The target is a GNAT family N-acetyltransferase from Sphingomonas.

Target sequence: MTIIDDRDNHGKMTHQDMKPDRITFRDECPADAAVIRRAHASHWRAPPGFDLPAALLAPLLDQQHRLQERHIAATHPGADRRMIITDGVAVGRICLNRDARPWQIVDFALVVDAQGLGIGRAVLNAVKDEAARAGAAILLEVARDNARAQAFYHRAGFGPAGGDSGTHFRLMWSIG

Starting binder sequence: SRRRRRREERIEEIYREMMKELEEQFRRLKKQVKEQYKDAPEEELRKILELLDALMDRFKAHIEYFFERMLRRVDAE

The two are predicted to dock like this:
């Protein structure tokens, strides 16, 4: 559930907020696999002007999706798997491990058509509000080859957490 | 310890299978790209193959990352 304007902020209302980003969460179910697979595939966008045969890419993208699902099941079995819903439609997934401190975003992906619309920011704000109420910081790891996601998390207030690997940066967000 | 070692061996087997699958899929992809671009200038085909190699390295890095995390979890248990 997303609060849509600043009327609750006593004394300020802006017309720029008249089209609020509404998102809700629901638990993942087996029928969501196709949406999650599409969301994972968005990470592997080809450079502009470069066309790869779609039929040959599909098995590679499916392998990466299966790898991610195996990883989550093996290393974060208690994680909260949430479908991201906007306008009644599932557009992605966030997987959140709250079993320890800091909390960890294990997976966070949107289908291509849902990107660049403020949905990712709205999802992160909702999770930050939850984490703040629980007194938890949020940790994530982002691939070094994913400049778009790196920029997104930086703009969302995540910074270096130390302990980077050869393949991923570790980023953290905390209140204060 | 024997139970931990067996779990590590299963993870390592899956890793090898996924790397083999990845390499086979890229071999097929390169073959089709070479055929699709057979009449293109040589430097254009070379650039495309270099991009495919870079893409394969990105897929390999993801496999390495997830398996390193799964092995780390076994060691912590």
């Amino acid at each position: 559930m997303t609060i849509i304007d600043d009327r609750d902020n006593h004394g300020k209302m802006t017309h720029q907020d008249m089209k609020p980003d509404r998102i809700t969460f629901r638990d993942e179910c087996p029928a969501d696999a196709a949406v999650i697979r599409r969301a994972h595939a968005s990470h592997w966008r080809a450079p502009p002007g470069f066309d790869l045969p779609a039929a040959l890419l599909a098995p590679l993208l499916d392998q990466q999706h299966r790898l991610q699902e195996r990883h989550i099941a093996a290393t974060h079995p208690g994680a909260d798997r949430r479908m991201i819903i906007t306008d009644g439609v599932a557009v992605g997934r966030i997987c959140l491990n709250r079993d320890a401190r800091p909390w960890q975003i294990v997976d966070f992906a949107l289908v291509v058509d849902a990107q660049g619309l403020g949905i990712g920011r709205a999802v992160l704000n909702a999770v930050k509000d939850e984490a703040a109420r629980a007194g938890a910081a949020i940790l994530l790891e982002v691939a070094r080859d994913n400049a778009r996601a790196q920029a997104f998390y930086h703009r969302a207030g995540f910074g270096p957490a130390g302990g980077d690997s050869g393949t991923h940066f570790r980023l953290m967000w905390s209140i204060g | 310890s024997r139970r931990r070692r067996r779990r590590e061996e299963r993870i390592e087997e899956i890793y090898r299978e996924m790397m083999k699958e990845l390499e086979e899929q890229f071999r097929r992809l390169k073959k089709q790209v070479k055929e699709q671009y057979k009449d293109a200038p040589e430097e254009e085909l070379r650039k495309i193959l270099e991009l495919l190699d870079a893409l394969m390295d990105r897929f390999k890095a993801h496999i390495e990352y997830f398996f390193e995390r799964m092995l780390r979890r076994v060691d912590a248990e």

Every structure and outcome here is a computed prediction, with nothing measured in the lab.

## Round 1: position 52

Q: Binder L52 rests against the target's F50 and L52. What does L to Y at position 52 do?

A: The mutation is predicted to be harmless. Tyrosine meets the same two residues, so its larger ring seems to fit without adding much. The starting sequence remains the working design, the best so far, on which each round builds.

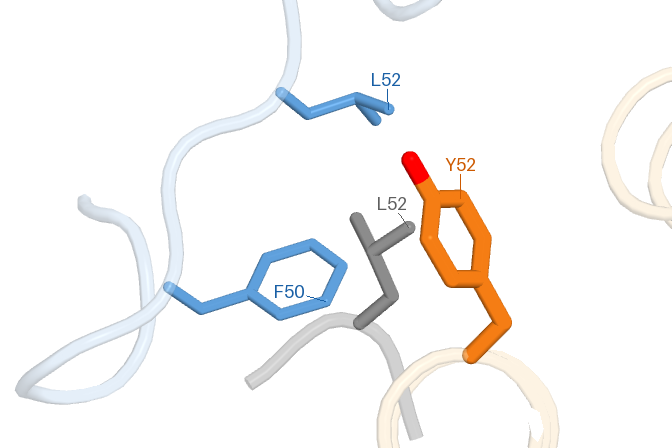
L to Y at position 52 beside target F50 and L52, with the old side chain gray, the new one orange and target residues blue. Only one of the repeated predictions is pictured each time, with dashes for its possible hydrogen bonds; the text goes by what most predictions agree on, which may be fewer bonds.

## Round 2: position 29

Q: On the binder's first helix, L29 touches target P53 and L56. What follows from L to V at position 29?

A: Predicted affinity holds steady. The shorter valine lets go of P53 but keeps L56, which suggests that the P53 contact is dispensable. The mutation is not kept.

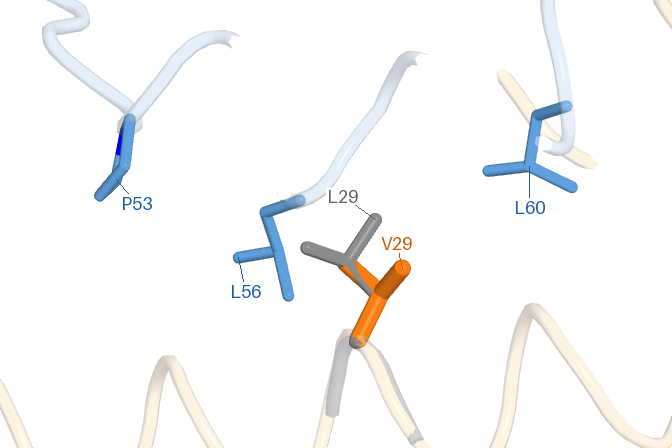
L to V at position 29, with target P53, L56 and L60.

## Round 3: position 22

Q: Binder L22 only grazes target L60 and Q63. How does L to I at position 22 fare?

A: The variant is predicted to bind more weakly and is dropped. Isoleucine also makes little contact, but its binder neighbors suffer: I14 leaves target R70, M18 loses a backbone hydrogen bond to target Q63, and E21 loses its salt bridge to target R66. Branching close to the backbone may disturb how this helix sits.

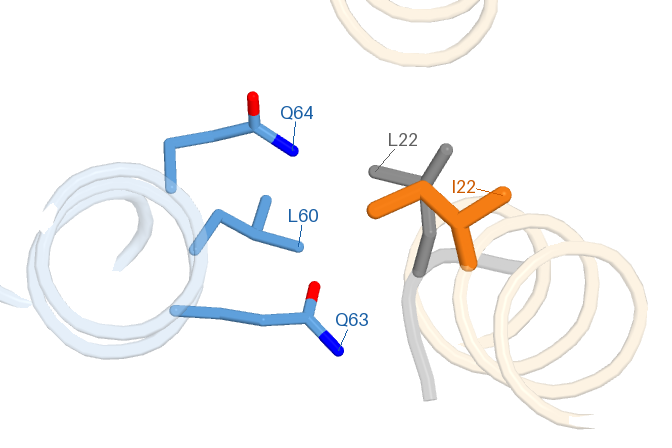
L to I at position 22, with target L60, Q63 and Q64.

## Round 4: positions 55, 59 and 65

Q: On the binder's second helix, L55 touches target W44, and F59 nestles among target W44, L60, L61 and Q64. Binder Y65 lies against target E141 and H168, hydrogen bonding to E141. What happens with L to V at position 55, F to L at 59 and Y to Q at 65?

A: Predicted affinity decreases sharply, and the set is discarded. No reliable binding arrangement emerges, so there are no new contacts to read. Losing both aromatic rings is a plausible cause, but the mutations cannot be judged separately.

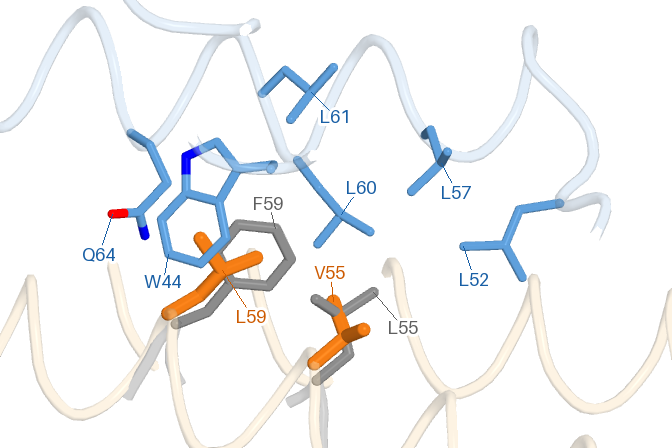
F to L at position 59 and L to V at 55, laid onto the earlier design's pose near target W44, L60, L61 and Q64.

## Round 5: positions 22, 65 and 73

Q: Binder L22 brushes target L60 and Q63, Y65 engages target E141 and H168, and R73 hydrogen bonds to the backbone of target T75. What about L to I at position 22, Y to R at 65 and R to V at 73?

A: This variant is predicted to bind much more weakly and is rejected. The binder shifts: I22 now meets target L67, R65 only skims target T167, and V73 has no lasting contact. Arginine forms no salt bridge with E141 despite its opposite charge. Losing the tyrosine may matter, though the mutation at 22 is already unfavorable alone.

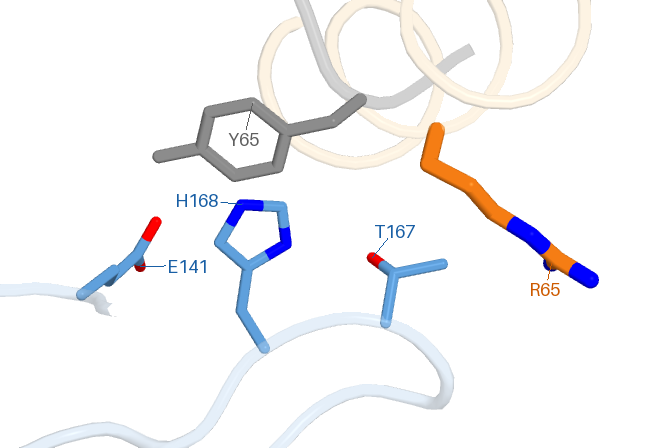
Y to R at position 65, with target E141, T167 and H168.

## Round 6: position 73

Q: Binder R73 leans on target T75 and hydrogen bonds to its backbone. What does reversing the charge, R to E at position 73, do?

A: Predicted affinity is about the same. Glutamate still touches T75 without the hydrogen bond, so neither that bond nor the positive charge appears essential. The working design keeps arginine.

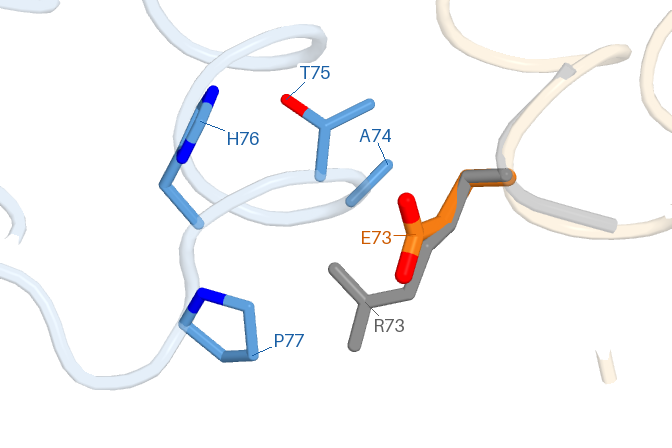
R to E at position 73, with target A74, T75, H76 and P77.

## Round 7: position 52

Q: Binder L52 contacts the target's F50 and L52. What comes of L to I at position 52?

A: The swap is predicted to be harmless and is not adopted. Isoleucine touches only F50. Together with the tyrosine result, this suggests that the target's loop accepts hydrophobic side chains of several shapes.

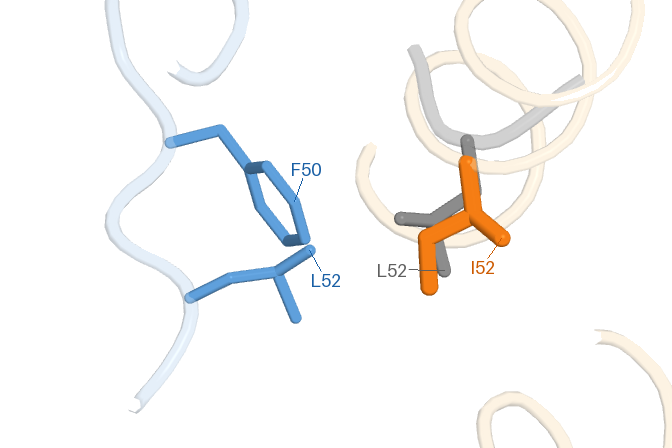
L to I at position 52, with target F50 and L52.

## Round 8: position 63

Q: Binder I63 sits against target L67. What is the effect of I to Y at position 63?

A: The mutation is predicted to be harmful and is left behind. Tyrosine keeps L67 and adds a hydrogen bond to target Q63, but binder E21 loses its salt bridge to target R66 and binder Q32 leaves target L56. The bulky ring may nudge the first helix out of place.

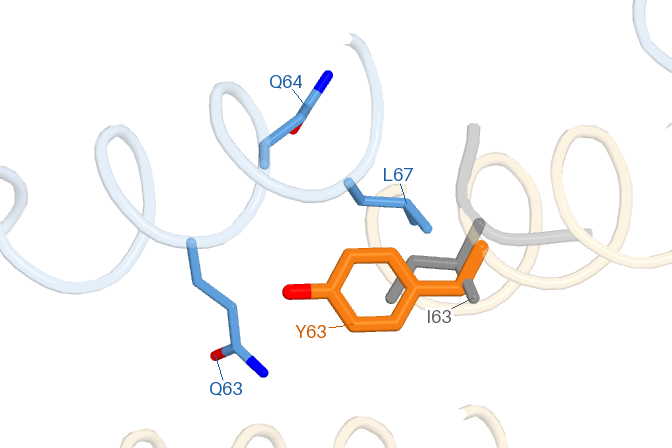
I to Y at position 63, with target Q63, Q64 and L67.

## Round 9: positions 63, 66 and 69

Q: Binder I63 touches target L67, and F66 covers target L67, Q68 and H71. Binder R69 meets target H71 and forms a salt bridge with target E141. What results from I to Q at position 63, F to I at 66 and R to S at 69?

A: The variant is predicted to bind about as tightly, and the working design stands. The new glutamine keeps L67, isoleucine keeps L67 and H71, and serine gives up the salt bridge. Binder H62 gains hydrogen bonds to target Q64 and Q68, which may offset the losses.

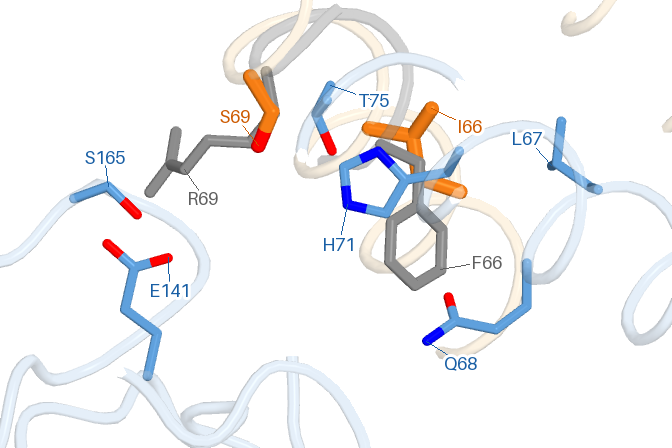
F to I at position 66 and R to S at 69, with target L67, Q68, H71 and E141.

## Round 10: position 21

Q: Binder E21 has a hydrogen bond to target Q63 and a salt bridge to target R66. What does E to S at position 21 do?

A: Predicted affinity hardly moves, and glutamate stays. Serine loses both links, while binder Q25 takes up a hydrogen bond to Q63. These polar contacts seem replaceable, so the lost salt bridge alone probably does not explain rounds 3 and 8.

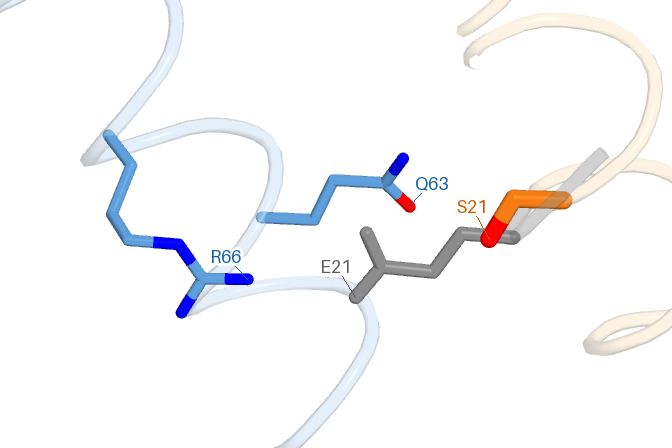
E to S at position 21, with target Q63 and R66.

## Round 11: positions 55, 58 and 59

Q: Binder L55, R58 and F59 all press on target W44. R58 also bonds to target D145 and the backbone of H43, while F59 reaches target L60, L61 and Q64. How do L to V at position 55, R to S at 58 and F to Y at 59 fare?

A: Predicted affinity decreases, so none is kept. Valine touches target W44 and P47, serine scarcely reaches D145, and tyrosine loses L61. The missing arginine contacts or a hydroxyl in a greasy site could be responsible, but this round cannot tell them apart.

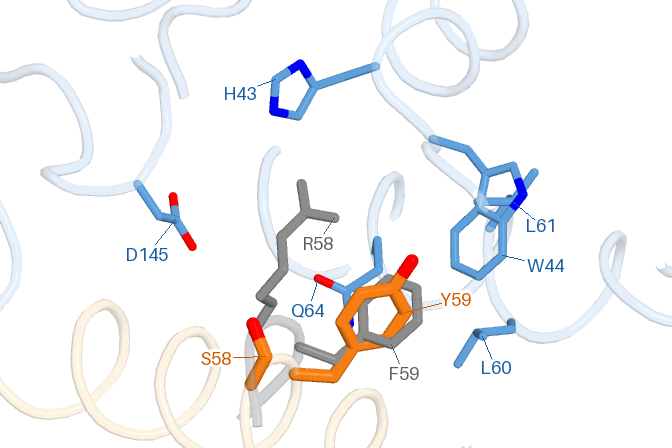
F to Y at position 59 and R to S at 58, with target H43, W44, L60, L61 and D145.

## Round 12: position 73

Q: Binder R73 contacts target T75 and its backbone. What does R to V at position 73 do by itself?

A: It is predicted to be harmless and is not carried forward. Valine still touches T75, without the hydrogen bond. This points to positions 22 and 65 as the likelier sources of trouble in round 5.

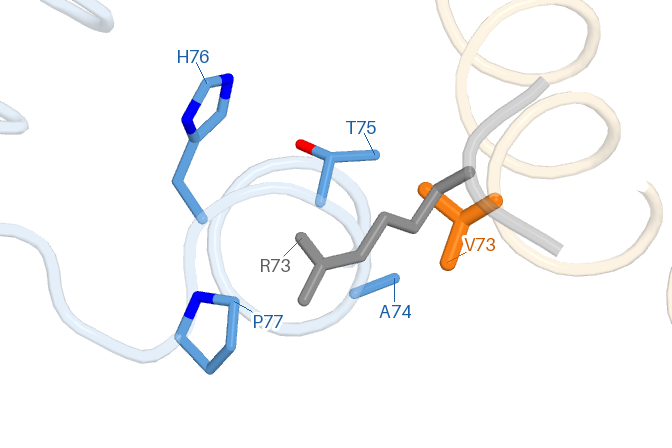
R to V at position 73, with target A74, T75, H76 and P77.

## Round 13: position 18

Q: Binder M18 lies on target Q63 and L67, with a backbone hydrogen bond to Q63. What follows from M to F at position 18?

A: The variant is predicted to bind more tightly and becomes the working design. Phenylalanine keeps those contacts and adds target R66. Its broad, rigid ring probably covers this stretch of target helix better than flexible methionine.

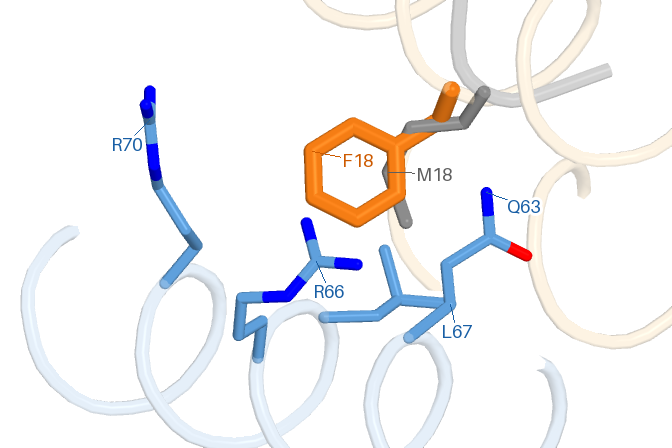
M to F at position 18, with target Q63, R66, L67 and R70.

## Round 14: positions 14, 62 and 66

Q: In the working design, binder I14 now just brushes target R70, H62 hydrogen bonds to target Q64, and F66 covers target L67, Q68 and H71. What about I to L at position 14, H to N at 62 and F to M at 66?

A: Predicted affinity increases, and all three join F18 in the working design. Leucine settles against R70, asparagine keeps the Q64 bond while touching target W44, and methionine holds L67 and H71. Binder F59 also regains target L61, although F18 leaves target R66. Smaller side chains at 62 and 66 may let the helix seat better, but no single mutation can be credited.

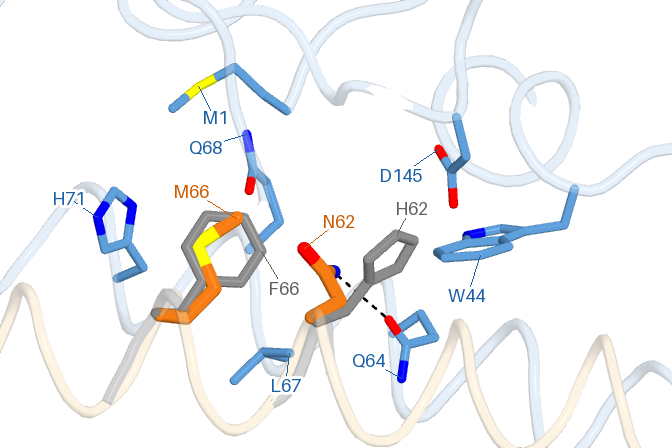
F to M at position 66 and H to N at 62, with target W44, Q64, L67, Q68 and H71.

## Round 15: positions 32, 36 and 54

Q: Binder Q32 touches target L56, Q36 grazes target P53 and L56, and A54 has no regular partner. What comes of Q to K at position 32, Q to M at 36 and A to F at 54?

A: Predicted affinity is essentially unchanged, and the set is passed over. Methionine rests on P53 and L56, but lysine loosens from L56 and phenylalanine only skims target P47. Gains and losses may cancel.

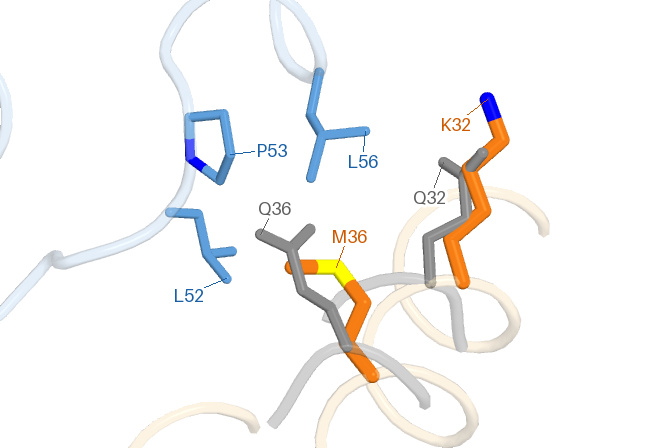
Q to M at position 36 and Q to K at 32, with target L52, P53 and L56.

## Round 16: position 36

Q: Binder Q36 makes slight contact with target P53 and L56. What does Q to M at position 36 do alone?

A: It is predicted to be harmless and is not retained. Methionine again covers both residues, while binder Q32 leaves L56 and binder Y37 loses its hydrogen bond to the backbone of target D51. The mutation seems to trade one contact for another.

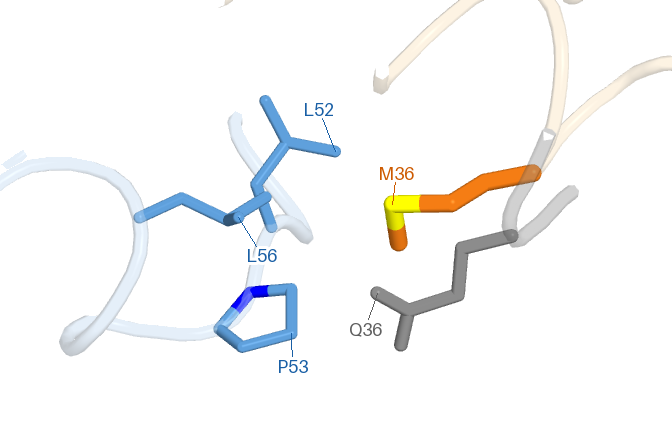
Q to M at position 36, with target L52, P53 and L56.

## Round 17: positions 29, 58 and 59

Q: Binder L29 touches target L56, R58 lies on target W44 and pairs with D145, and F59 sits among target W44, L60, L61 and Q64. What happens with L to V at position 29, R to E at 58 and F to D at 59?

A: The set is predicted to be very harmful and is discarded. Valine moves to L60, glutamate finds no steady partner, and aspartate keeps only Q64, with a hydrogen bond. Since valine was tolerated in round 2, the acids are the likely cause: one could repel D145, and the other replaces a ring in a hydrophobic site.

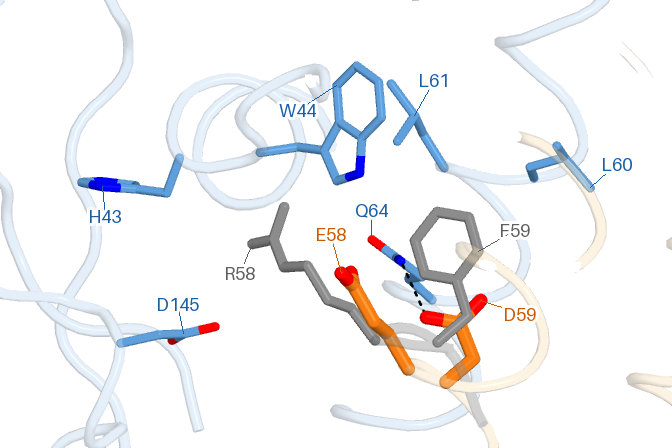
F to D at position 59 and R to E at 58, with target W44, L60, L61, Q64 and D145.

## Round 18: position 51

Q: Binder L51 rests on target P47 and F50. How does L to Q at position 51 fare?

A: The variant is predicted to bind about equally well and is not adopted. Glutamine keeps F50 and loses P47, suggesting that this spot tolerates a polar side chain.

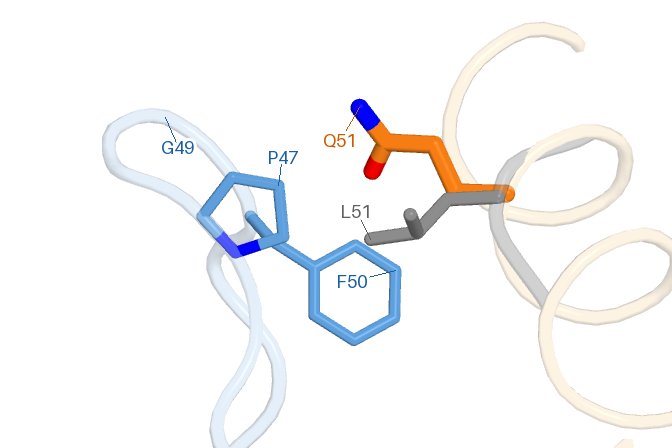
L to Q at position 51, with target P47, G49 and F50.

## What the predictions favor

The best design comes from round 14 and carries L14, F18, N62 and M66. It is predicted to bind far more tightly than the start, with a confidently modelled interface.

Final binder sequence: SRRRRRREERIEELYREFMKELEEQFRRLKKQVKEQYKDAPEEELRKILELLDALMDRFKANIEYMFERMLRRVDAE

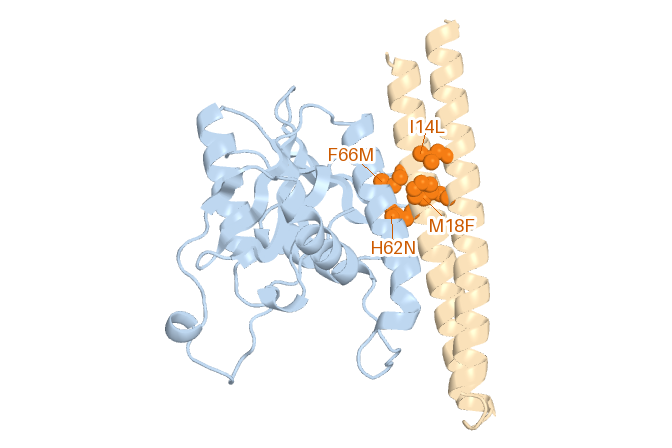
The final complex, with the target pale blue, the binder pale orange and side chains that differ from the start as orange spheres.

The predictions favor a binder that covers the target's helical surface from L60 to H71 along with W44. Phenylalanine at binder position 18, against target Q63 and L67, is the only mutation predicted to help on its own. Binder L14, N62 and M66 are favored as a group, offering hydrophobic contact with target R70, L67 and H71 and a hydrogen bond to Q64.

The interface also appears to rest on binder F59 in the hydrophobic site by target W44 and L60, positive R58 beside target D145, and Y65 ring-packed on target H168 and hydrogen bonded to E141. Every variant replacing any of these is predicted to bind more weakly, though each carries other mutations too.

Binder positions 21, 29, 36, 51, 52 and 73 tolerate the substitutions tried singly, with no predicted gain. The predictions argue against isoleucine at 22, bulky tyrosine at 63, and a pair of acids at 58 and 59.